# Editing a minibinder against a bacterial VOC domain-containing protein

Target, a bacterial VOC domain-containing protein: MNLIAHVEIPVSDLERAMRFYASVFGVAFGEVATLHGSRMAHFPFEEGRDGASGALAEGDVYVPTLHGAIIYLNVADLDAVIARALGEGSEILFPKTPLGDGVFIAEIRDSEGNRIALQSACGERP

Starting minibinder, 90 residues: GIKFSEYEEYLEEFGTEAFRLYVYFEDGDEVEISAHRFEKKDGKKYFAVFTYYRTPDGDEYPSFDKYPAEEISKELLLQLAKEFRKRIRQ

Predicted complex (target, then binder):
């Protein structure tokens, strides 16, 4: 069993963050959930598929930072995601870097001020 | 010598203009360029230019830069590919 079950990305403005993540990553959020006074927008998740569940989380304990745990988001097209992030006012915090076997990583600043890592899918060329 | 192979592709994924160019060298080196247009909030337009140099023995080197959209051309992208390879091989 993989140790990481769920990840929450702290946000200061949930609606702003939902717009950023929808625009940059092409994800569709459902209805905002409320849990113990916090507001959550869950990433699409299918039980039994690879990866952990995750959400954008707004609430007292959710403070965006450049210095916390680094969350790696799977992306099919790293270059396109970076370009869309730049169009949303983001910046590259760690340059596109090979990990081997056609996989690349990079890091961007999201709309909330978090450092978010990106990891390409194991690549097949066009 | 150097052989150039290219194809131009307008990628409408996410509603933006994009180009992809492959440059193949006779020694088996390959440079892939992926250029994606983006617009800053003030309306200025750019291309994010991602360059990926691969050697036949499996080494991979990325590079990234931004250019004002009016500066992008096939000739510029080909020149960037040659210069990046030269810089890495030095």
């Amino acid at each position: 069993m993989n140790l990481i079950a769920h990840v929450e990305i702290p946000v200061s403005d949930l609606e702003r963050a939902m717009r950023f993540y929808a625009s940059v990553f092409g994800v569709a959020f459902g209805e905002v959930a409320t849990l113990h006074g916090s507001r959550m927008a869950h990433f699409p998740f299918e039980e039994g598929r690879d990866g952990a569940s995750g959400a954008l989380a707004e609430g007292d304990v959710y403070v965006p930072t450049l210095h916390g745990a680094i969350i790696y988001l799977n992306v099919a097209d790293l270059d396109a995601v970076i370009a869309r992030a730049l169009g949303e006012g983001s910046e590259i915090l760690f340059p596109k870097t090979p990990l081997g076997d056609g996989v690349f990583i990079a890091e961007i600043r999201d709309s909330e001020g978090n450092r978010i890592a990106l990891q390409s899918a194991c690549g097949e060329r066009p | 010598g150097i052989k150039f192979s290219e194809y131009e592709e307008y990628l409408e994924e996410f509603g933006t203009e994009a180009f992809r160019l492959y440059v193949y060298f006779e020694d088996g080196d390959e440079v892939e360029i992926s250029a994606h247009r983006f617009e800053k909030k003030d309306g200025k337009k750019y291309f994010a230019v991602f360059t990926y140099y691969r050697t036949p023995d499996g080494d991979e080197y990325p590079s990234f830069d931004k250019y004002p959209a009016e500066e992008i051309s096939k000739e510029l992208l080909l020149q960037l590919a040659k210069e990046f390879r030269k810089r890495i091989r030095q």

The starting binder laid its β-strands against a target helix and neighboring residues. Binder H36, F38, F50 and F64 covered the target's D79 to G87 stretch and I92, while binder Y52 and P62 met target F104, K96 and P98. Binder Y22, Y24 and E30 engaged target R125, near the end of the chain.

All structures and binding outcomes here were computed, and none was measured. Each variant was compared with the template, the best design up to that point, and every edit was made in the binder.

## 1. Positions 34 and 60

S34->A + E60->F was predicted to weaken binding. Both residues had been peripheral, with S34 grazing target D79 and E60 grazing target P98 and F104. The variant had no reliable docked arrangement, and such faint original contacts did not explain the loss.

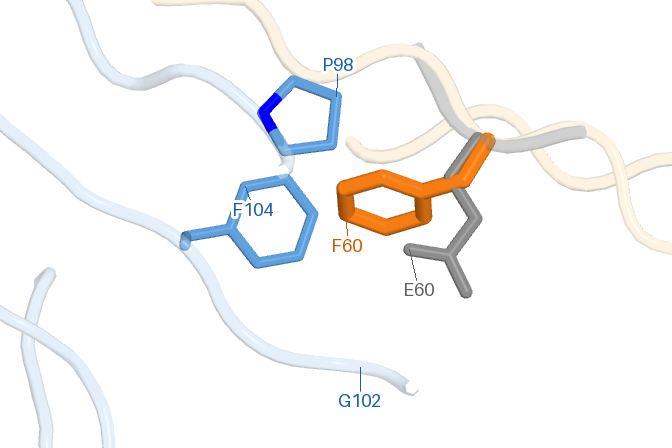
E60->F overlaid on the template's pose near target P98, G102 and F104, with the old side chain gray, the new one orange and target residues blue. Here and below, any dashes link polar atoms that lie close in one sampled model; only those that persist from model to model count as bonds in the text.

## 2. Positions 14 and 50

F14->Q + F50->M was predicted to be harmful. F14, in a loop, had no lasting target contact, whereas F50 on strand 4 rested against target D79 and I82. The variant could not be placed with confidence. Flexible methionine may have replaced the flat ring poorly, although the loop edit could also have contributed.

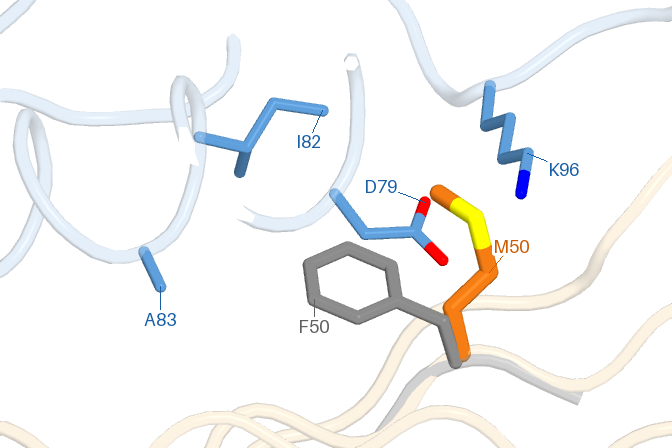
F50->M overlaid on the template's pose beside target D79, I82, A83 and K96.

## 3. Positions 22 and 38

With Y22->Q + F38->M, predicted binding weakened. Y22 had lain against target R125 and P126, and F38 against target L86 and G87. Glycine leaves a helix surface open for a ring to lie on, so losing F38 was a plausible cost, but two rings went at once and no dependable pose remained.

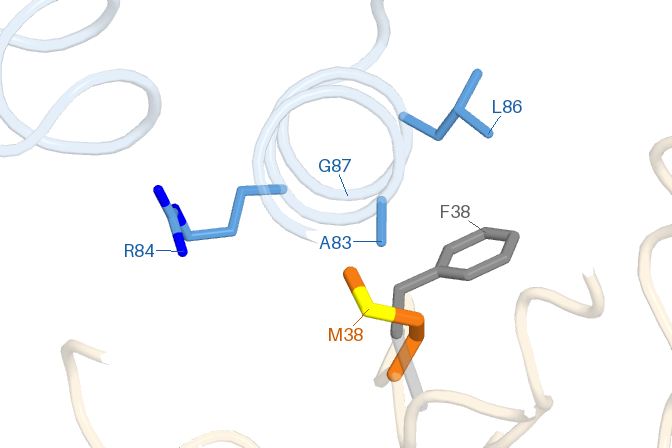
F38->M beside target A83, R84, L86 and G87.

## 4. Positions 50 and 52

F50->Y + Y52->V was predicted to weaken binding, and the model did not settle on a placement. The first edit added a hydroxyl to the ring beside target D79 and I82. The second shortened the side chain that had reached target F104. Either could have disturbed the fit of strand 4.

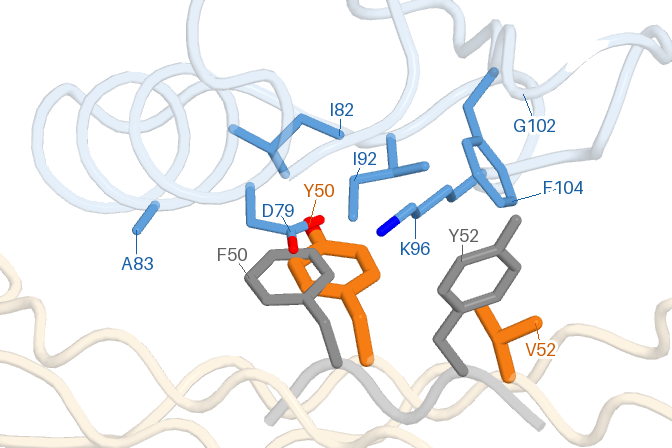
F50->Y + Y52->V among target D79, I82, K96 and F104.

## 5. Positions 50 and 64

The pair F50->M + F64->M was predicted to be harmful. F50 had covered target I82, and F64 on strand 5 had covered target L86 and I92. Both replacements were hydrophobic, yet the docking became uncertain, suggesting that shape mattered at one or both positions.

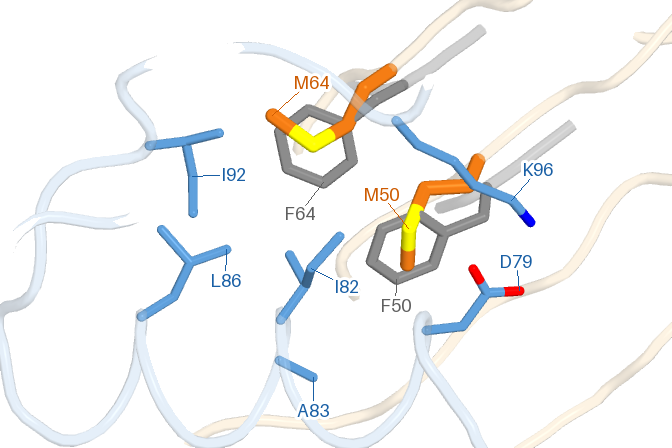
F50->M + F64->M near target I82, L86 and I92.

## 6. Positions 30 and 50

Weaker binding was predicted for E30->A + F50->H. Alanine removed the charge that had formed a salt bridge with target R125, and histidine put a smaller, more polar ring in the position facing target D79 and I82. With no trustworthy pose, the two effects could not be separated.

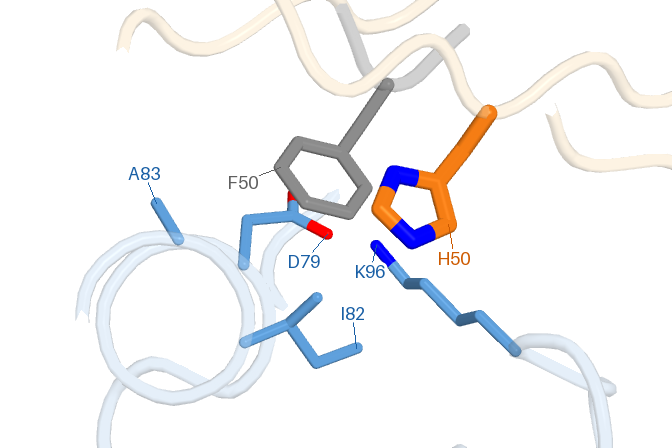
F50->H beside target D79, I82, A83 and K96.

## 7. Positions 12 and 52

E12->D + Y52->H was predicted to strengthen binding greatly, and this variant became the template. E12 had made no stable contact, but the shorter D12 sat against target A80. H52 kept tyrosine's contact with target F104 using a smaller ring.

The unedited binder F14 now reached target F25, A80 and V81, while binder H36 lost touch with target A83. A small shift in seating may have let the F14 loop cover this hydrophobic patch. Neither edit was tested alone, so the credit belonged to the pair.

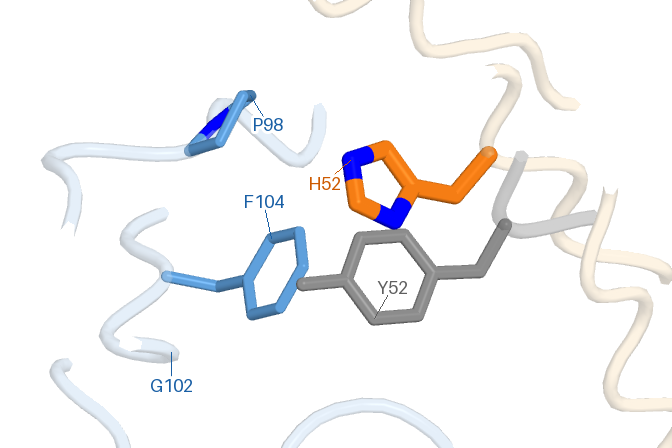
Y52->H near target P98, G102 and F104.

## 8. Positions 14 and 38

F14->Y + F38->H was predicted to weaken binding greatly. In the new template, F14 nestled among target F25, A80, V81 and R84, and F38 lay across target A83, L86 and G87. No convincing pose emerged for the variant. Both edits brought polar atoms to largely nonpolar surfaces, where shedding water was probably costly.

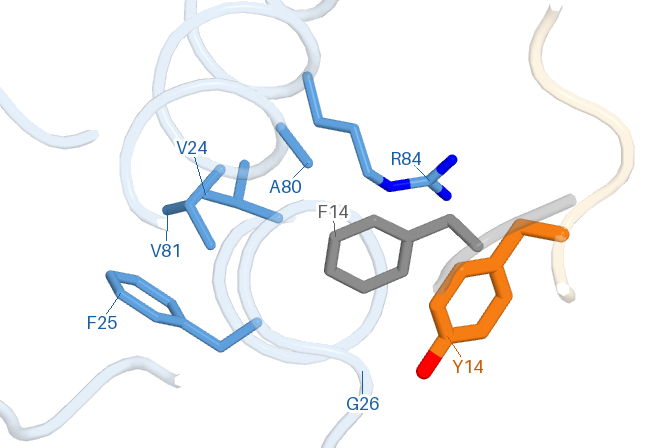
F14->Y overlaid on the template's pose among target V24, F25, A80, V81 and R84.

## 9. Positions 6 and 50

For E6->L + F50->Y, the prediction was a large loss of binding. L6 found target P126, where E6 had made no regular contact. Y50, however, retained only target K96 and gave up phenylalanine's contacts with target D79 and I82. The hydroxyl may have displaced the ring from the helix, consistent with the earlier Y50 variant also faring worse.

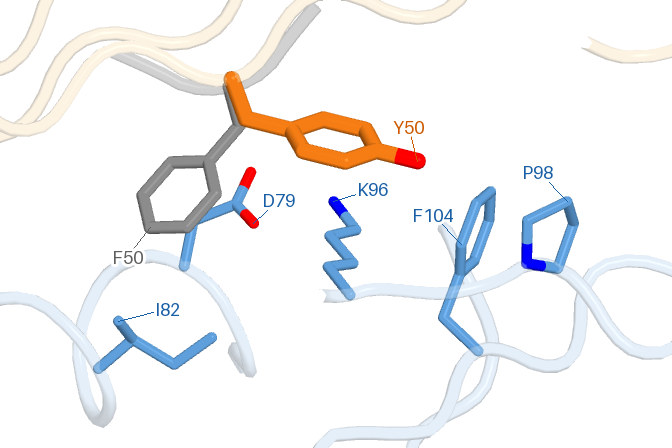
F50->Y with target D79, I82, K96, P98 and F104.

## 10. Positions 20 and 50

R20->F + F50->K was predicted to be very harmful. R20 had only brushed target P126, whereas F50 had lain against target D79, I82 and K96. Lysine could in principle pair with D79, but it would also bring positive charge near K96. The pose was too uncertain to show either interaction.

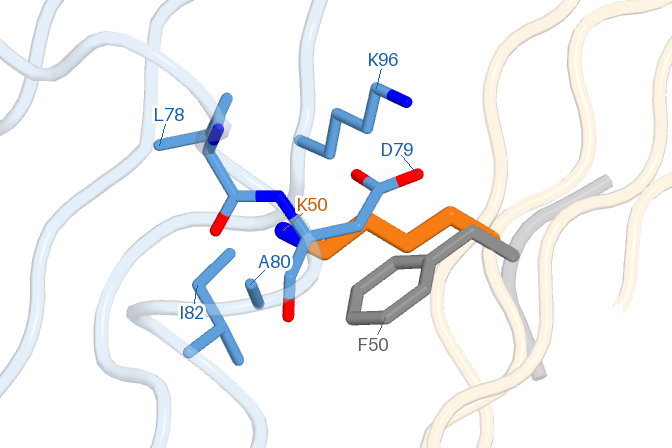
F50->K overlaid on the template's pose near target D79, I82 and K96.

## 11. Positions 12 and 13

Predicted binding fell sharply with D12->Y + E13->L. Y12 lost the contact with target A80. E13 had hydrogen-bonded to the backbone of target D77 despite their like charges, while L13 merely skimmed target R84. Binder F14 also lost target V81, suggesting that the more hydrophobic pair had unsettled the loop.

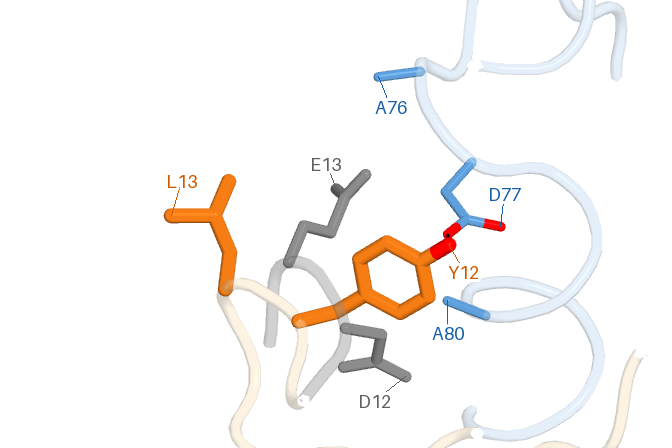
D12->Y + E13->L near target A76, D77 and A80.

## 12. Positions 50 and 62

F50->Q + P62->V was predicted to be harmless, with binding about unchanged, and the template was kept. Q50 held target D79 and K96 but lost I82, and V62 rested on target P98 as proline had. Binder E13 no longer sat close to the like charge of target D77. Neutral glutamine may have suited its two charged neighbors, or a benefit from valine may have masked its cost.

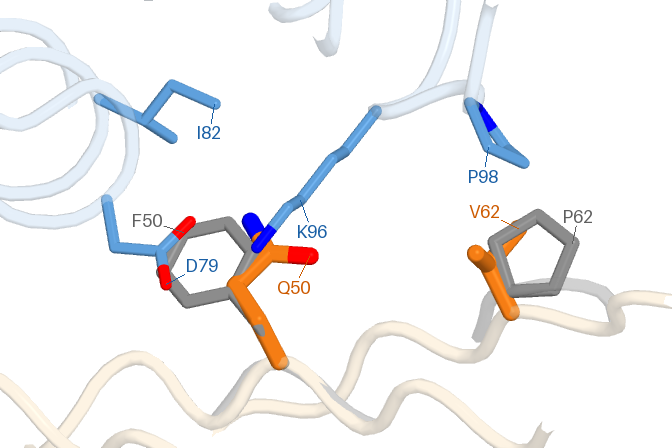
F50->Q + P62->V beside target D79, I82, K96 and P98.

## 13. Positions 6 and 62

E6->M + P62->R was predicted to weaken binding. Position 6 stayed out of steady contact. R62 kept target P98, added target T97 and hydrogen-bonded to the backbone of target K96. These additions did not account for the outcome, though confining a long, charged side chain may have cost more than they returned.

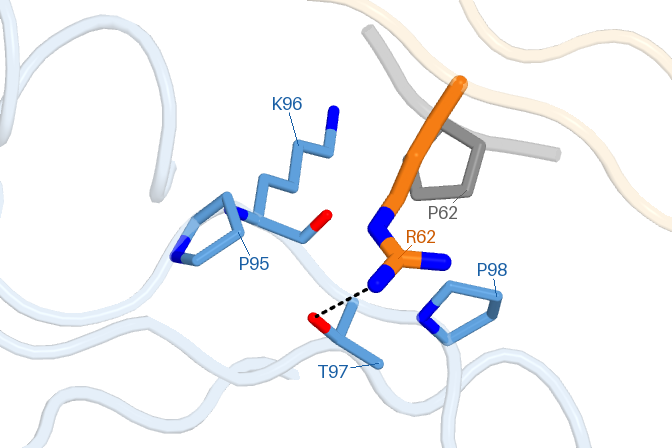
P62->R along target P95, K96, T97 and P98.

## 14. Positions 14 and 60

A strongly harmful effect was predicted for F14->R + E60->D. R14 lost target F25, A80 and V81 and remained only against the similarly charged target R84. D60 touched target F104 in place of P98.

Binder D12 left target A80 for a salt bridge with R84, and binder H52 gained target K96. These contacts apparently could not make up for uncovering the hydrophobic patch.

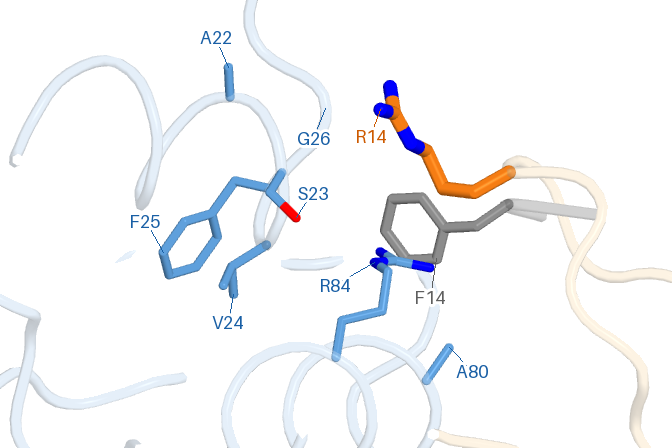
F14->R near target V24, F25, A80 and R84.

## 15. Positions 13 and 50

E13->Y + F50->R was predicted to weaken binding substantially. Y13 lay against target A76 and D77, with a backbone hydrogen bond to D77. R50 formed a salt bridge with target D79 and a hydrogen bond to the backbone of target P126, but lost target I82 and sat near the positive target K96.

Binder H36 regained target A83, while binder H52, E60 and P62 lost their hold on target F104 and P98. The new polar bonds seemed to come at the expense of that end of the interface.

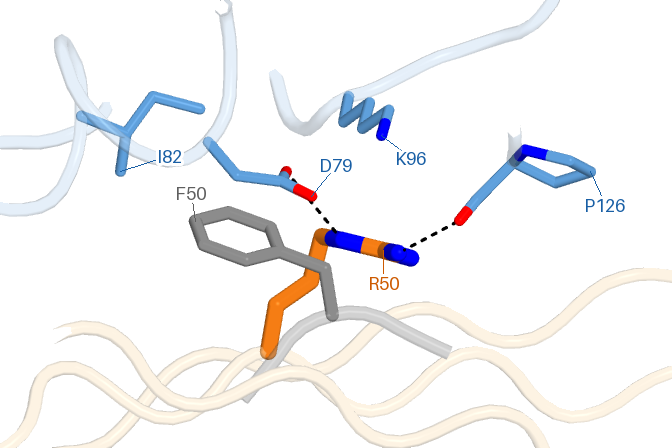
F50->R with target D79, I82, K96 and P126.

## 16. Positions 34 and 52

S34->E + H52->R was predicted to be highly harmful. In this template S34 hydrogen-bonded to target D79. Glutamate replaced that bond with a negative charge near both target D77 and D79, a likely source of repulsion. R52 still touched target F104, but binder P62 lost target P98, so both edits remained suspect.

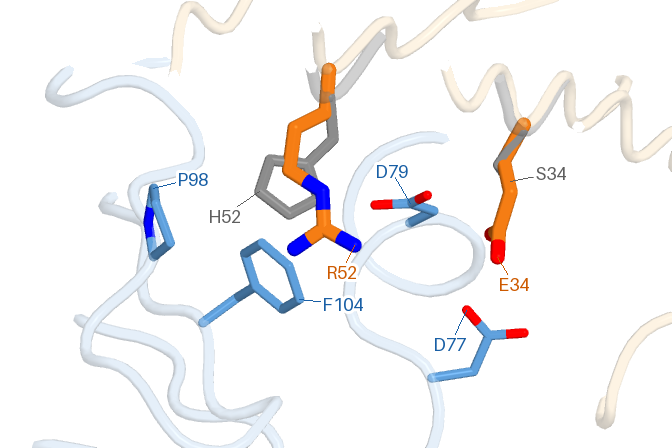
S34->E + H52->R with target D77, D79, P98 and F104.

## 17. Positions 24 and 62

Y24->F + P62->V was predicted to be helpful, and the variant became the template. Y24 on strand 2 no longer had a steady target contact, and F24 made none either. V62 kept proline's contact with target P98.

The contacts therefore left the gain unexplained. Valine generally suits a β-strand better than proline and may have steadied strand 5, but its effect was never isolated.

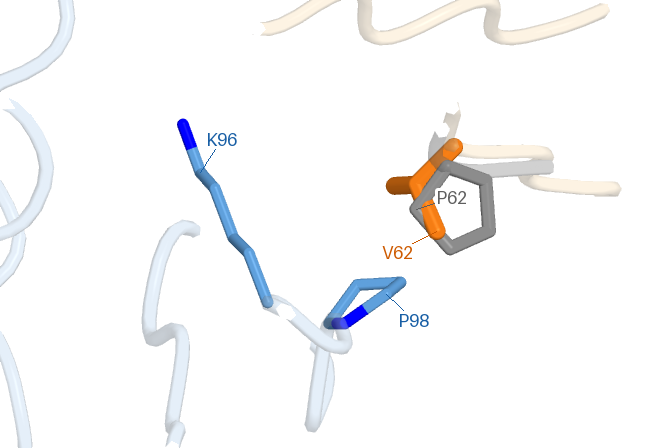
P62->V beside target K96 and P98.

## 18. Positions 20 and 60

R20->W + E60->L was predicted to leave binding essentially unchanged, and neither edit was carried forward. W20 lost arginine's faint contact with target P126. L60 touched target P98 and F104, a reasonable match for leucine, where glutamate had touched only P98. Binder H52 gained a hydrogen bond to target K96, binder V62 also reached K96, and binder E13 bonded to the backbone of target D77. The added contacts brought no net predicted benefit.

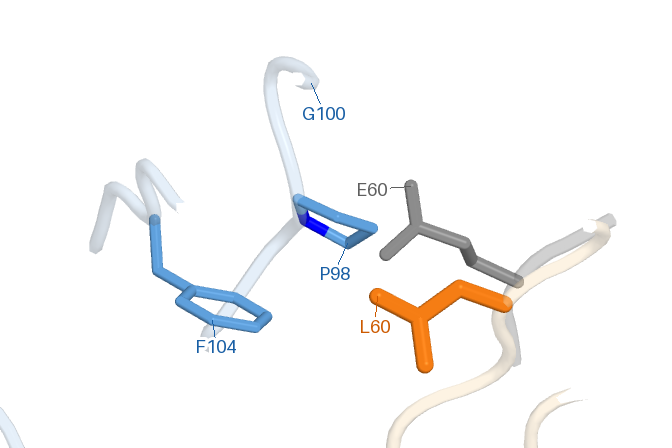
E60->L near target P98, G100 and F104.

## 19. Positions 38 and 64

With F38->N + F64->K, binding was predicted to weaken greatly. N38 kept target L86 and hydrogen-bonded to the backbone of target G87, but lost target A83. K64 kept L86 and lost target I92. Binder F50 also lost target K96, while binder F14 gained target G26. The polar replacements probably covered the hydrophobic surface around L86 too poorly for one hydrogen bond to compensate.

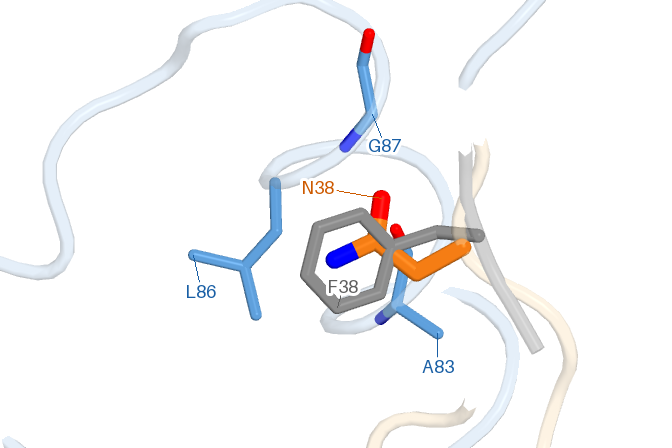
F38->N beside target A83, L86 and G87.

## The final design and what the target favors

The best design was variant 17, carrying E12->D + Y24->F + Y52->H + P62->V. Its modeled interface was confident, and its predicted binding was far stronger than that of the start.

Final minibinder: GIKFSEYEEYLDEFGTEAFRLYVFFEDGDEVEISAHRFEKKDGKKYFAVFTHYRTPDGDEYVSFDKYPAEEISKELLLQLAKEFRKRIRQ

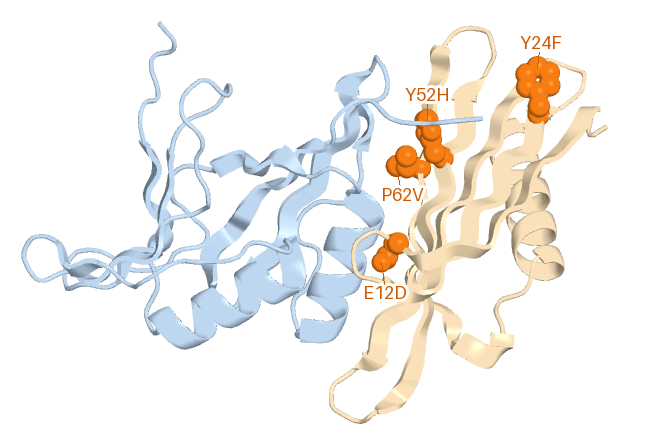
The whole final complex, with the target pale blue, the binder pale orange and side chains that differ from the start as orange spheres.

Since all edits came in pairs, preferences at single positions remained inferences. The predictions favored phenylalanine at binder position 14, against target V24, F25, A80, V81 and R84, and at positions 38 and 64, over target A83, L86, G87 and I92. Every variant replacing one of these rings fared worse. Phenylalanine was also the best-supported choice at position 50, spanning target D79, I82 and K96, where only glutamine, paired with V62, held level.

Around this core, the predictions favored compact binder side chains: D12 against target A80, S34 hydrogen-bonded to target D79, H52 against target F104 and V62 against target P98. Binder H36 and A48 completed the coverage of the helix, and position 60 appeared to tolerate leucine as well as glutamate. The early contacts with target R125 were absent from the final interface.

The predictions disfavored arginine or lysine at binder positions 14, 50, 52, 62 and 64, glutamate at 34 beside the target's aspartates, and bulky hydrophobic replacements at 12 and 13. New salt bridges and hydrogen bonds did not rescue variants that gave up hydrophobic packing.